Tuning a minibinder against septicolysin

Target, the bacterial protein septicolysin: MKLAEALVQRKAVKEKLERLKQRLCDNAKVQEGDRPNEDPTVLLREVDSTLTELETLTVRINRTNIATAMPDGSGTLMEAIARRDMLNLKRAILESVIDGAGPPRERWVMTRSEIKWRPTVDVAQVQKEIDALAKAYRELDTQIQAVNWTAELAE

Starting binder, 74 residues: SPLEKAYAAMIKYIEKGSVEIVRSALDDSLKSLAQSYPKLFKKFKKKYKKALKKSKMKPEDKKELLEKLEKISV

A model of the two together, with the target as the first chain:
């Protein structure tokens, strides 16, 4: 099985768990004199079985990420994924910083207008870095996805 | 190139009729390729279109996947 196939399967298992959770919640109580539409004990056993499947997939995926080298010699797939995720996290942080550096969202004519605000960061430079981070994210993500389609899932 | 080989390998999944795997590629992998490497994306777009049309997938799956492929902008 390829790593990409395992990632698709893990997503499907997580979606199954969400549906099982909803079915359990729908059957967790009934009006007095009624019976649940589905037996919660059966649903709980299915949850346990599905969690075992998810655990096995998660362990095998993590082992594969550690064992797989990036073609450019930059390190492991695990390290590339972490770097990609940090690029996106930094971009999100900087976008929040720009939003916080803007003028107050209230009307500019306020009863407390003696309080003045100014940006403490170079907004133009931060926006330029946001764009560079987005580009770096896409380029690294392309490389990671290519590796996912060729790497064999470890045992 | 390793990138070219990896994206060429996706042709095998189309030929096998692996709808879920091909859908995942169209939703995730090929968007990044199109934005970062538009000439390379154009090359693989043609190959994927041809392979999808020849595949044994159900007609509704072919239509969905071809539409997703055409929606990917450069």
């Amino acid at each position: 099985m390829k790593l990409a196939e395992a990632l698709v399967q893990r997503k499907a298992v997580k979606e199954k768990l969400e549906r099982l959770k909803q079915r359990l919640c729908d059957n967790a109580k009934v009006q007095e004199g009624d019976r649940p539409n589905e037996d919660p004990t059966v649903l709980l056993r299915e949850v346990d079985s599905t969690l075992t499947e998810l655990e096995t997939l998660t362990v095998r995926i993590n082992r594969t990420n550690i064992a797989t080298a990036m073609p450019d010699g930059s390190g492991t797939l695990m390290e590339a994924i972490a770097r990609r995720d940090m690029l996106n996290l930094k971009r999100a942080i900087l976008e929040s910083v720009i939003d916080g550096a803007g003028p107050p969202r209230e009307r500019w004519v306020m009863t407390r207008s003696e309080i003045k605000w100014r940006p403490t960061v170079d907004v133009a430079q931060v926006q330029k870095e946001i764009d560079a981070l987005a580009k770096a994210y896409r380029e690294l993500d392309t490389q990671i996805q290519a590796v996912n389609w060729t790497a064999e899932l470890a045992e | 190139s390793p990138l070219e080989k990896a994206y060429a390998a996706m042709i095998k999944y189309i030929e096998k009729g692996s709808v879920e795997i091909v859908r995942s590629a169209l939703d995730d992998s090929l968007k990044s390729l199109a934005q970062s490497y538009p000439k390379l994306f154009k090359k693989f777009k043609k190959k994927y279109k041809k392979a999808l049309k020849k595949s044994k997938m159900k007609p509704e799956d072919k239509k969905e996947l071809l539409e997703k492929l055409e929606k990917i902008s450069v």

The site centers on a target helix running through R138, D141, T142, Q145, A146, W149 and T150, with E5 and V8 on another helix and K2 and P71 in loops. The binder faces it mainly with its first two helices.

Every structure and outcome here is computed, and no affinity is measured. Each variant is made from, and compared with, the best design so far, called the parent sequence.

We begin with A9E in helix 1, where the alanine has no consistent contact with the target. Does A9E make the binder weaker?

Prediction: No, stronger, and E9 enters the parent sequence. The glutamate only grazes the target's K2, W149 and T150. An acid near a lysine may be favorable, but such faint contacts leave the cause uncertain.

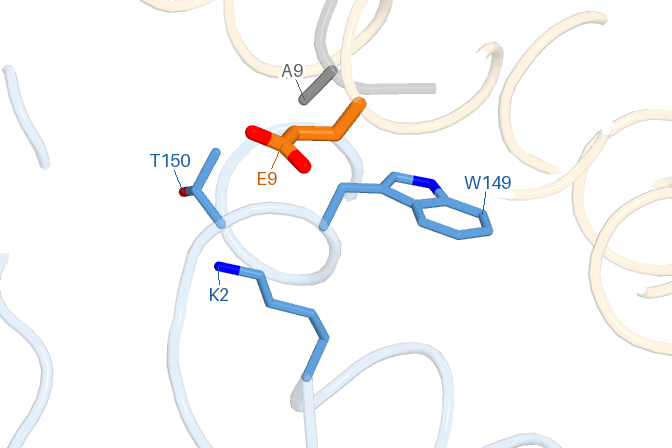
A9E beside target K2, W149 and T150, with the old side chain gray, the new one orange and target residues blue. Dashes in these pictures mark polar contacts in a single prediction; the text goes by what most predictions agree on, which may be fewer bonds.

The binder's I21, in helix 2, rests against target E5 and W149. How does affinity change with I21Y?

Prediction: Affinity falls. The tyrosine meets target E5 and V8 but leaves W149, and binder hydrogen bonds to Q143 and Q145 disappear. The ring is probably too bulky to sit where isoleucine does.

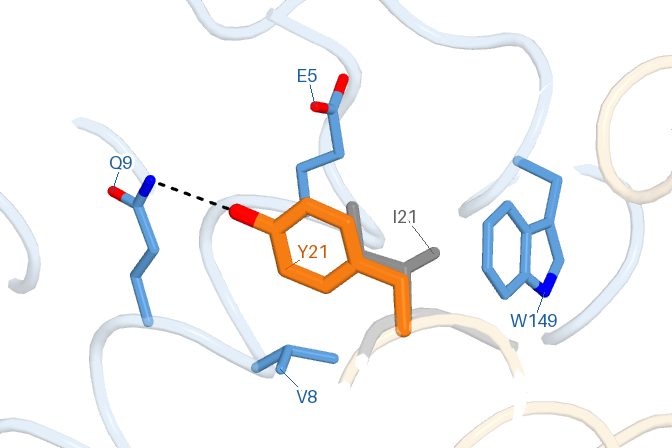
I21Y with target E5, V8, Q9 and W149.

Back at the binder's E9, with its light touch on target K2, W149 and T150, does E9H weaken the interaction?

Prediction: Yes, it weakens it, and E9 stays. The modelled complex is too uncertain to read contacts from, so the loss of negative charge is only a possible explanation.

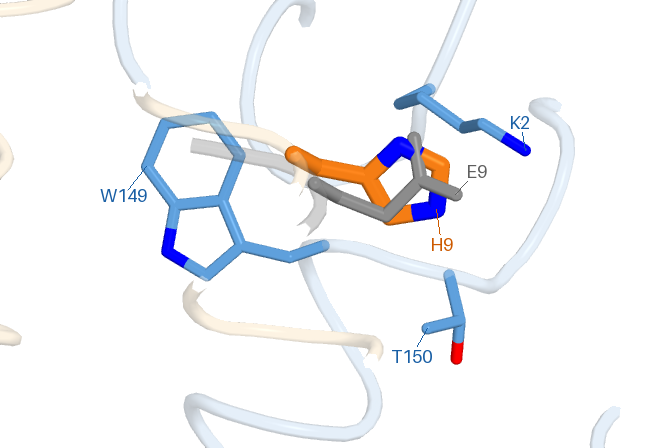
E9H with target K2, W149 and T150.

At the start of helix 1, the binder's P2 lies against target P71. How does P2I look for binding?

Prediction: Promising, as binding improves and I2 is carried forward. Isoleucine keeps P71 and reaches target A146 and T150, while the binder's K5 also settles against T150. The larger hydrophobic side chain likely covers more of this patch. The hydrogen bonds to Q143 and Q145 that vanish with I21Y vanish here too, so they seem dispensable.

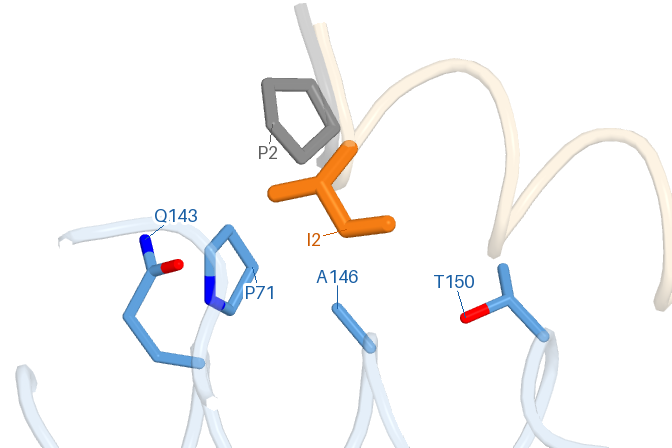
P2I with target P71, Q143, A146 and T150.

The binder's K47, in helix 3, makes no lasting target contact. Does K47V give a stronger binder, a weaker binder or no change?

Prediction: No change, so the parent sequence stands. Valine makes no lasting contact either, as expected for a position away from the interface.

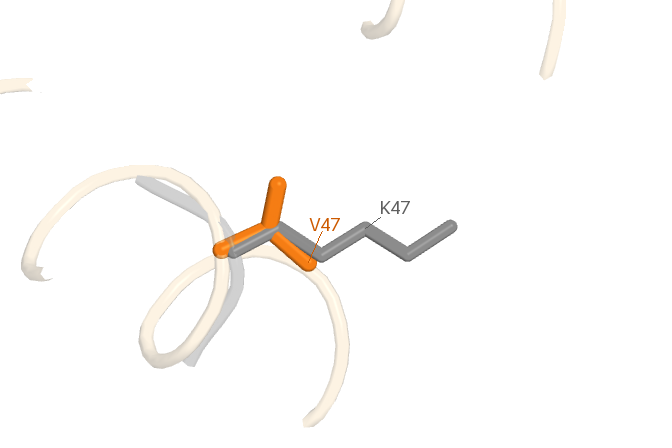
K47V, with no target residue near enough to draw.

I21L swaps the binder isoleucine touching target E5 and W149 for its isomer. What outcome would you anticipate?

Prediction: A decline in binding. Like tyrosine, leucine touches E5 and V8 and gives up W149, and the binder's K5 comes off T150. With size unchanged, shape is the likely issue: isoleucine branches next to the backbone, leucine one carbon farther out.

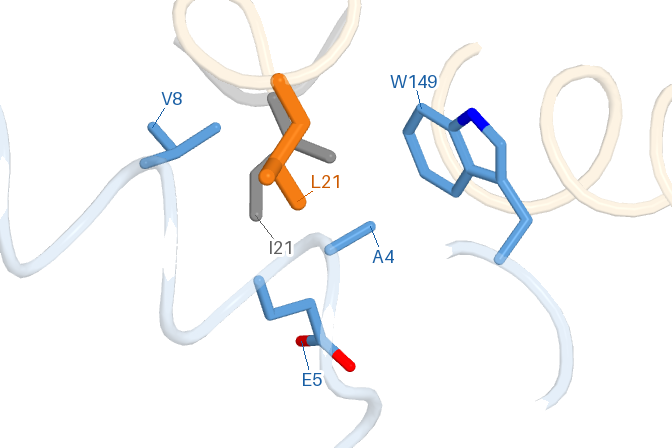
I21L with target A4, E5, V8 and W149.

In helix 2, the binder's S36 hydrogen-bonds to target T142 and the backbone of R138. Does S36Y make the binder weaker?

Prediction: Yes, weaker. Tyrosine lies along target K135, R138 and E139 without those bonds, and the binder's S32 loses bonds to D141 and T142. A new salt bridge from binder E9 to target K2 does not make up for it. The small serine seems to allow a close polar fit that the ring disrupts.

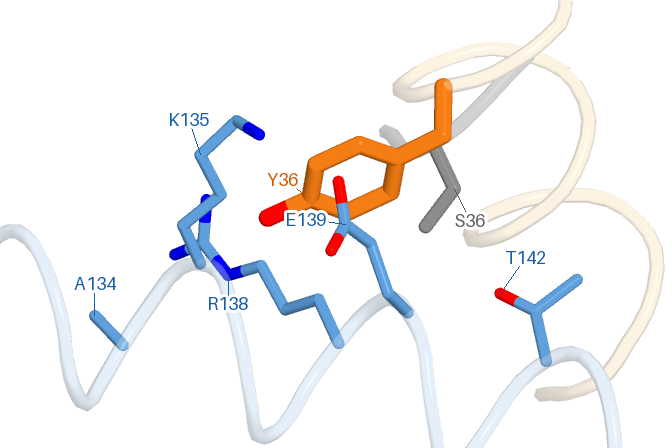
S36Y with target A134, K135, R138, E139 and T142.

Next comes I2P+M10I+I21L. In the binder, I2 touches target P71, A146 and T150, M10 touches W149, and I21 touches E5 and W149. What happens to affinity?

Prediction: Affinity holds steady, and the parent sequence is retained. Proline has no stable contact, I10 keeps W149, and L21 touches E5, V8 and, this time, W149. The binder's Y7 gains contact with A146 and a hydrogen bond to the T142 backbone. These gains may offset two replacements that are separately unfavorable, but M10I is never tested alone.

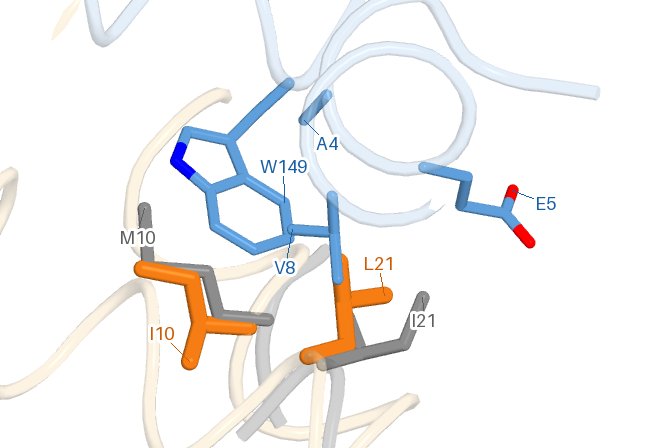
I21L and M10I with target A4, E5, V8 and W149.

I2V+I21R+S29A changes the same two binder isoleucines, along with a helix 2 serine that hydrogen-bonds to target Q145 and W149. Does it weaken the interaction?

Prediction: Yes, severely. V2 keeps P71 and A146 but misses T150, R21 trades its packing for a hydrogen bond to target Q9, and A29 has no hydroxyl to bond with. The binder's S32 also loses its bond to D141. Any of these losses could contribute.

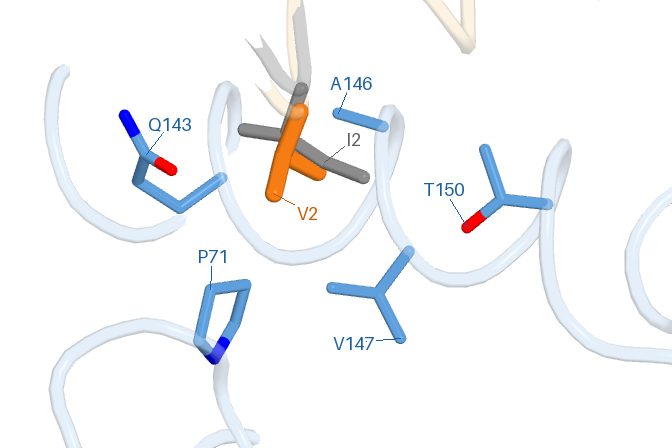
I2V with target P71, Q143, A146, V147 and T150.

Along binder helix 2, S29 bonds to target Q145 and W149, S32 bonds to D141 and T142, and Q35 leans on R138. How does S29H+S32E+Q35L look for binding?

Prediction: Poor, as binding deteriorates. H29 keeps the bond to Q145 but not to W149, E32 hardly reaches the target, and L35 still meets R138. Lost serine bonds and an acid placed near D141 are plausible causes, though the three replacements cannot be separated.

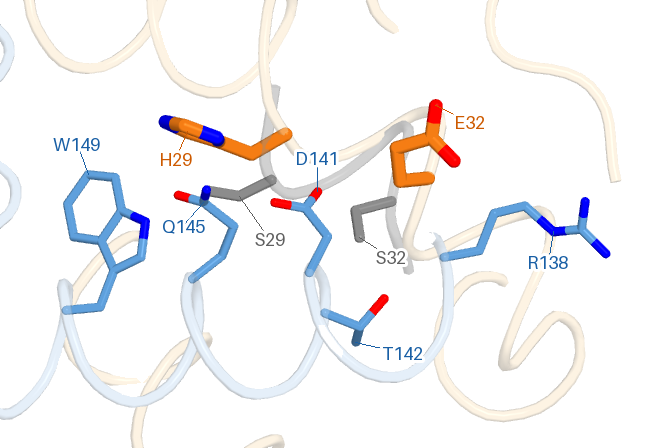
S32E and S29H with target R138, D141, T142, Q145 and W149.

The binder's L3 brushes target T142, Q143 and A146, its K5 rests on T150, and its I21 sits against E5 and W149. Is L3I+K5L+I21V stronger, weaker or unchanged?

Prediction: A stronger binder, and all three replacements join the parent sequence. I3 and L5 touch the target only lightly, while V21 keeps E5 and W149. The binder's I2 gains V147 and its E9 now presses against K2 and W149, although helix 2 loses some hydrogen bonds. Helix 1 may be seated better, but no single replacement can be credited.

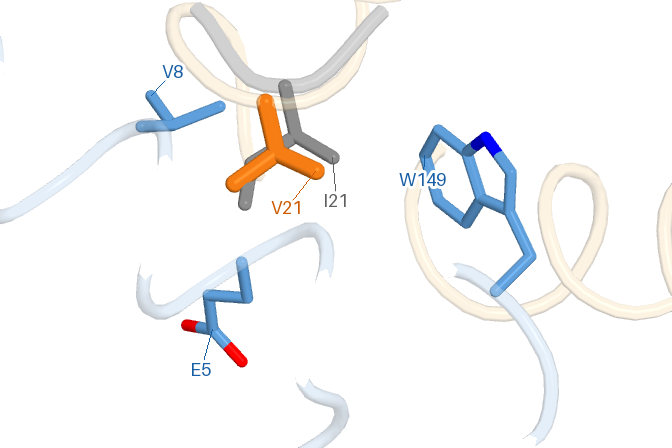
I21V with target E5, V8 and W149.

In helix 1, the binder's A6 sits against target A146. What would you anticipate from A6W?

Prediction: A steep decline in binding. No reliable binding arrangement emerges, so there are no contacts to interpret. A gap suited to a methyl group probably cannot take an indole ring.

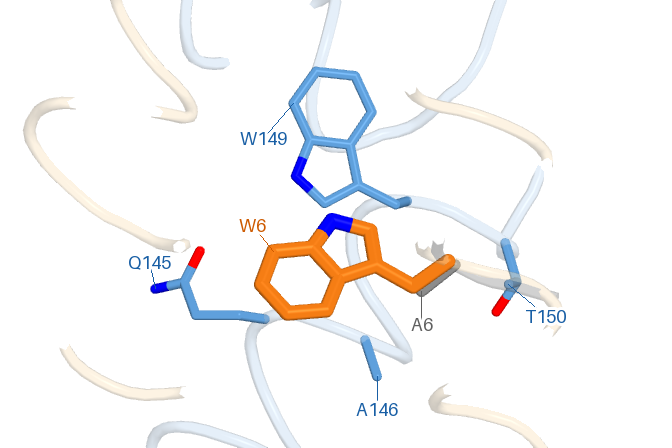
A6W with target Q145, A146, W149 and T150.

A6W+V21L+S24A pairs that replacement with changes to the binder's V21, touching target E5 and W149, and S24, touching V8. Does it make the binder weaker?

Prediction: Yes, much weaker. W6 touches target Q145, A146 and W149, L21 adds V8, and A24 only skims V8. However, the binder's E9 loses W149 and its Y13 loses K2, suggesting that tryptophan pushes helix 1 out of place. A6W alone is enough for a large drop.

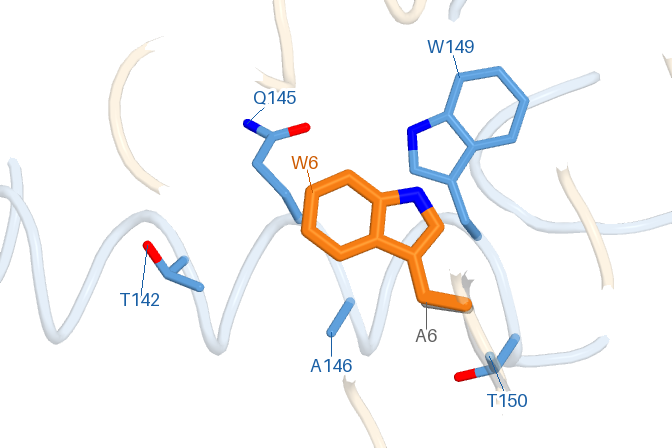
A6W, in the triple variant, with target T142, Q145, A146, W149 and T150.

A6E puts an acid in place of the binder alanine facing target A146. How does affinity respond?

Prediction: Affinity falls sharply. Glutamate touches A146 and W149, and binder E9 gains a salt bridge to target K2, but hydrogen bonds from Y13 to the K2 backbone and from S32 to T142 are lost. Crowding is again likely, perhaps with a cost for burying charge.

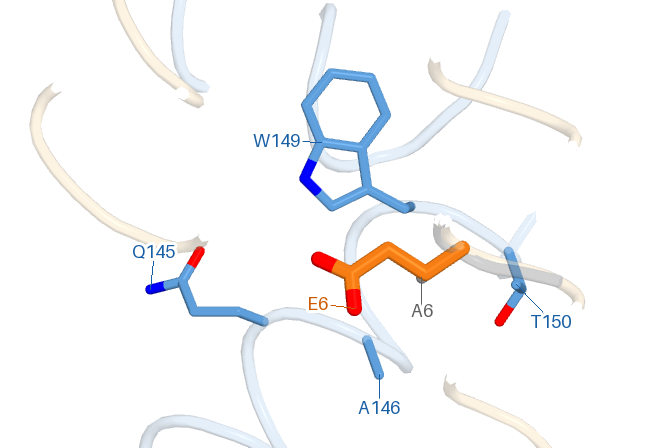
A6E with target Q145, A146, W149 and T150.

The binder's E9 touches target K2 and W149. Its Y13 touches both and hydrogen-bonds to E5 and the K2 backbone, while Y37, in a loop, rests on T142. Does E9A+Y13I+Y37E weaken the interaction?

Prediction: Yes, it weakens it. A9 just brushes W149, I13 touches E5 and W149 without hydrogen bonds, and E37 drifts from the target. The result agrees with the earlier preference for E9 over alanine, but the tyrosines' share is unresolved.

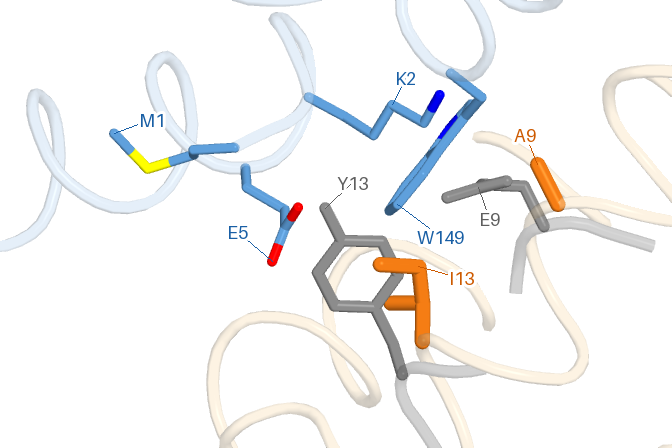
Y13I and E9A with target M1, K2, E5 and W149.

A6Q puts an uncharged polar side chain where the binder's alanine meets target A146. How does it look for binding?

Prediction: Very poor, as binding deteriorates greatly. The model settles on no trustworthy placement. Since aromatic, acidic and neutral polar replacements all fare badly here, size is the simplest explanation.

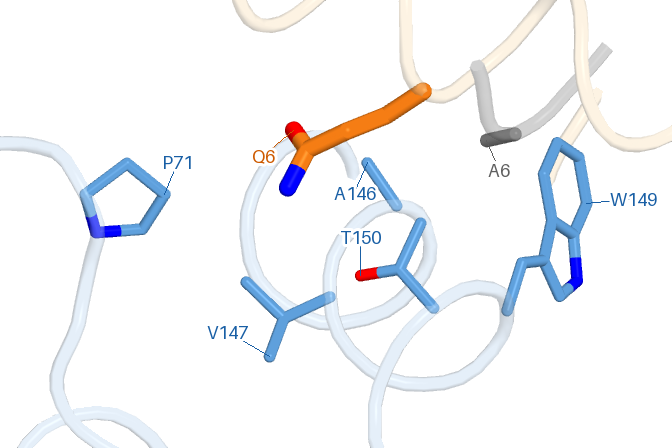
A6Q with target P71, A146, V147, W149 and T150.

I2F+I3R+Y13V changes the binder's I2, against target P71, A146 and V147, its I3, grazing T142, Q143 and A146, and its Y13, bonded to K2 and E5. Stronger, weaker or no change?

Prediction: A far weaker binder. F2 keeps the isoleucine's partners and adds T150, R3 finds no steady partner, and V13 retains only W149. A new salt bridge from binder K16 to target E5 does not rescue it. Losing the Y13 hydrogen bonds is a plausible cause, though it is not isolated.

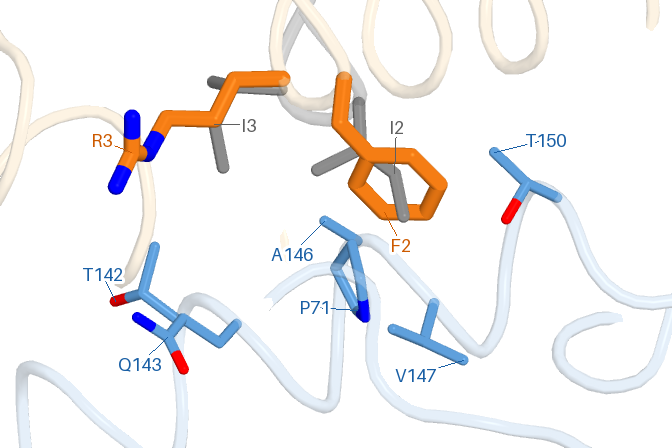
I2F and I3R with target P71, T142, Q143, A146, V147 and T150.

The best design overall is P2I+L3I+K5L+A9E+I21V, predicted to bind far better than the start, with a confidently modelled interface.

Its sequence: SIIELAYAEMIKYIEKGSVEVVRSALDDSLKSLAQSYPKLFKKFKKKYKKALKKSKMKPEDKKELLEKLEKISV

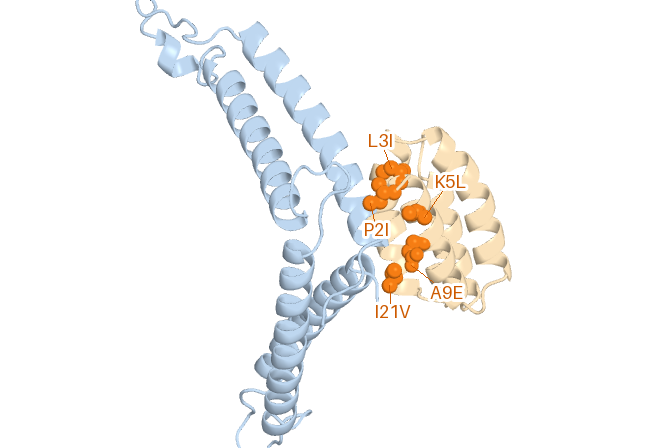
The final complex, with the target pale blue, the binder pale orange and side chains that differ from the start as orange spheres.

So what does septicolysin want from a binder? The predictions favor surrounding target W149 with the binder's E9, M10, Y13, V21, A25 and S29. At position 9, glutamate beside target K2 does better than alanine or histidine. At 21, they favor a compact, beta-branched hydrophobic residue, with leucine or tyrosine alone lowering predicted affinity. Tyrosine at 13 offers both a ring for packing and hydrogen bonds to target K2 and E5, although it is only ever replaced in combinations.

Around target A146, the predictions favor isoleucine at binder position 2, reaching P71 and V147, and alanine at 6. Along helix 2 they favor small hydroxyl side chains at 29, 32 and 36, bonding to target W149, D141 and T142, with the most direct evidence at 36. The things to avoid are large side chains at 6, bulky rings at 21 or 36, and trading the close polar fit for extra contacts or a salt bridge, which do not by themselves ensure better predicted binding.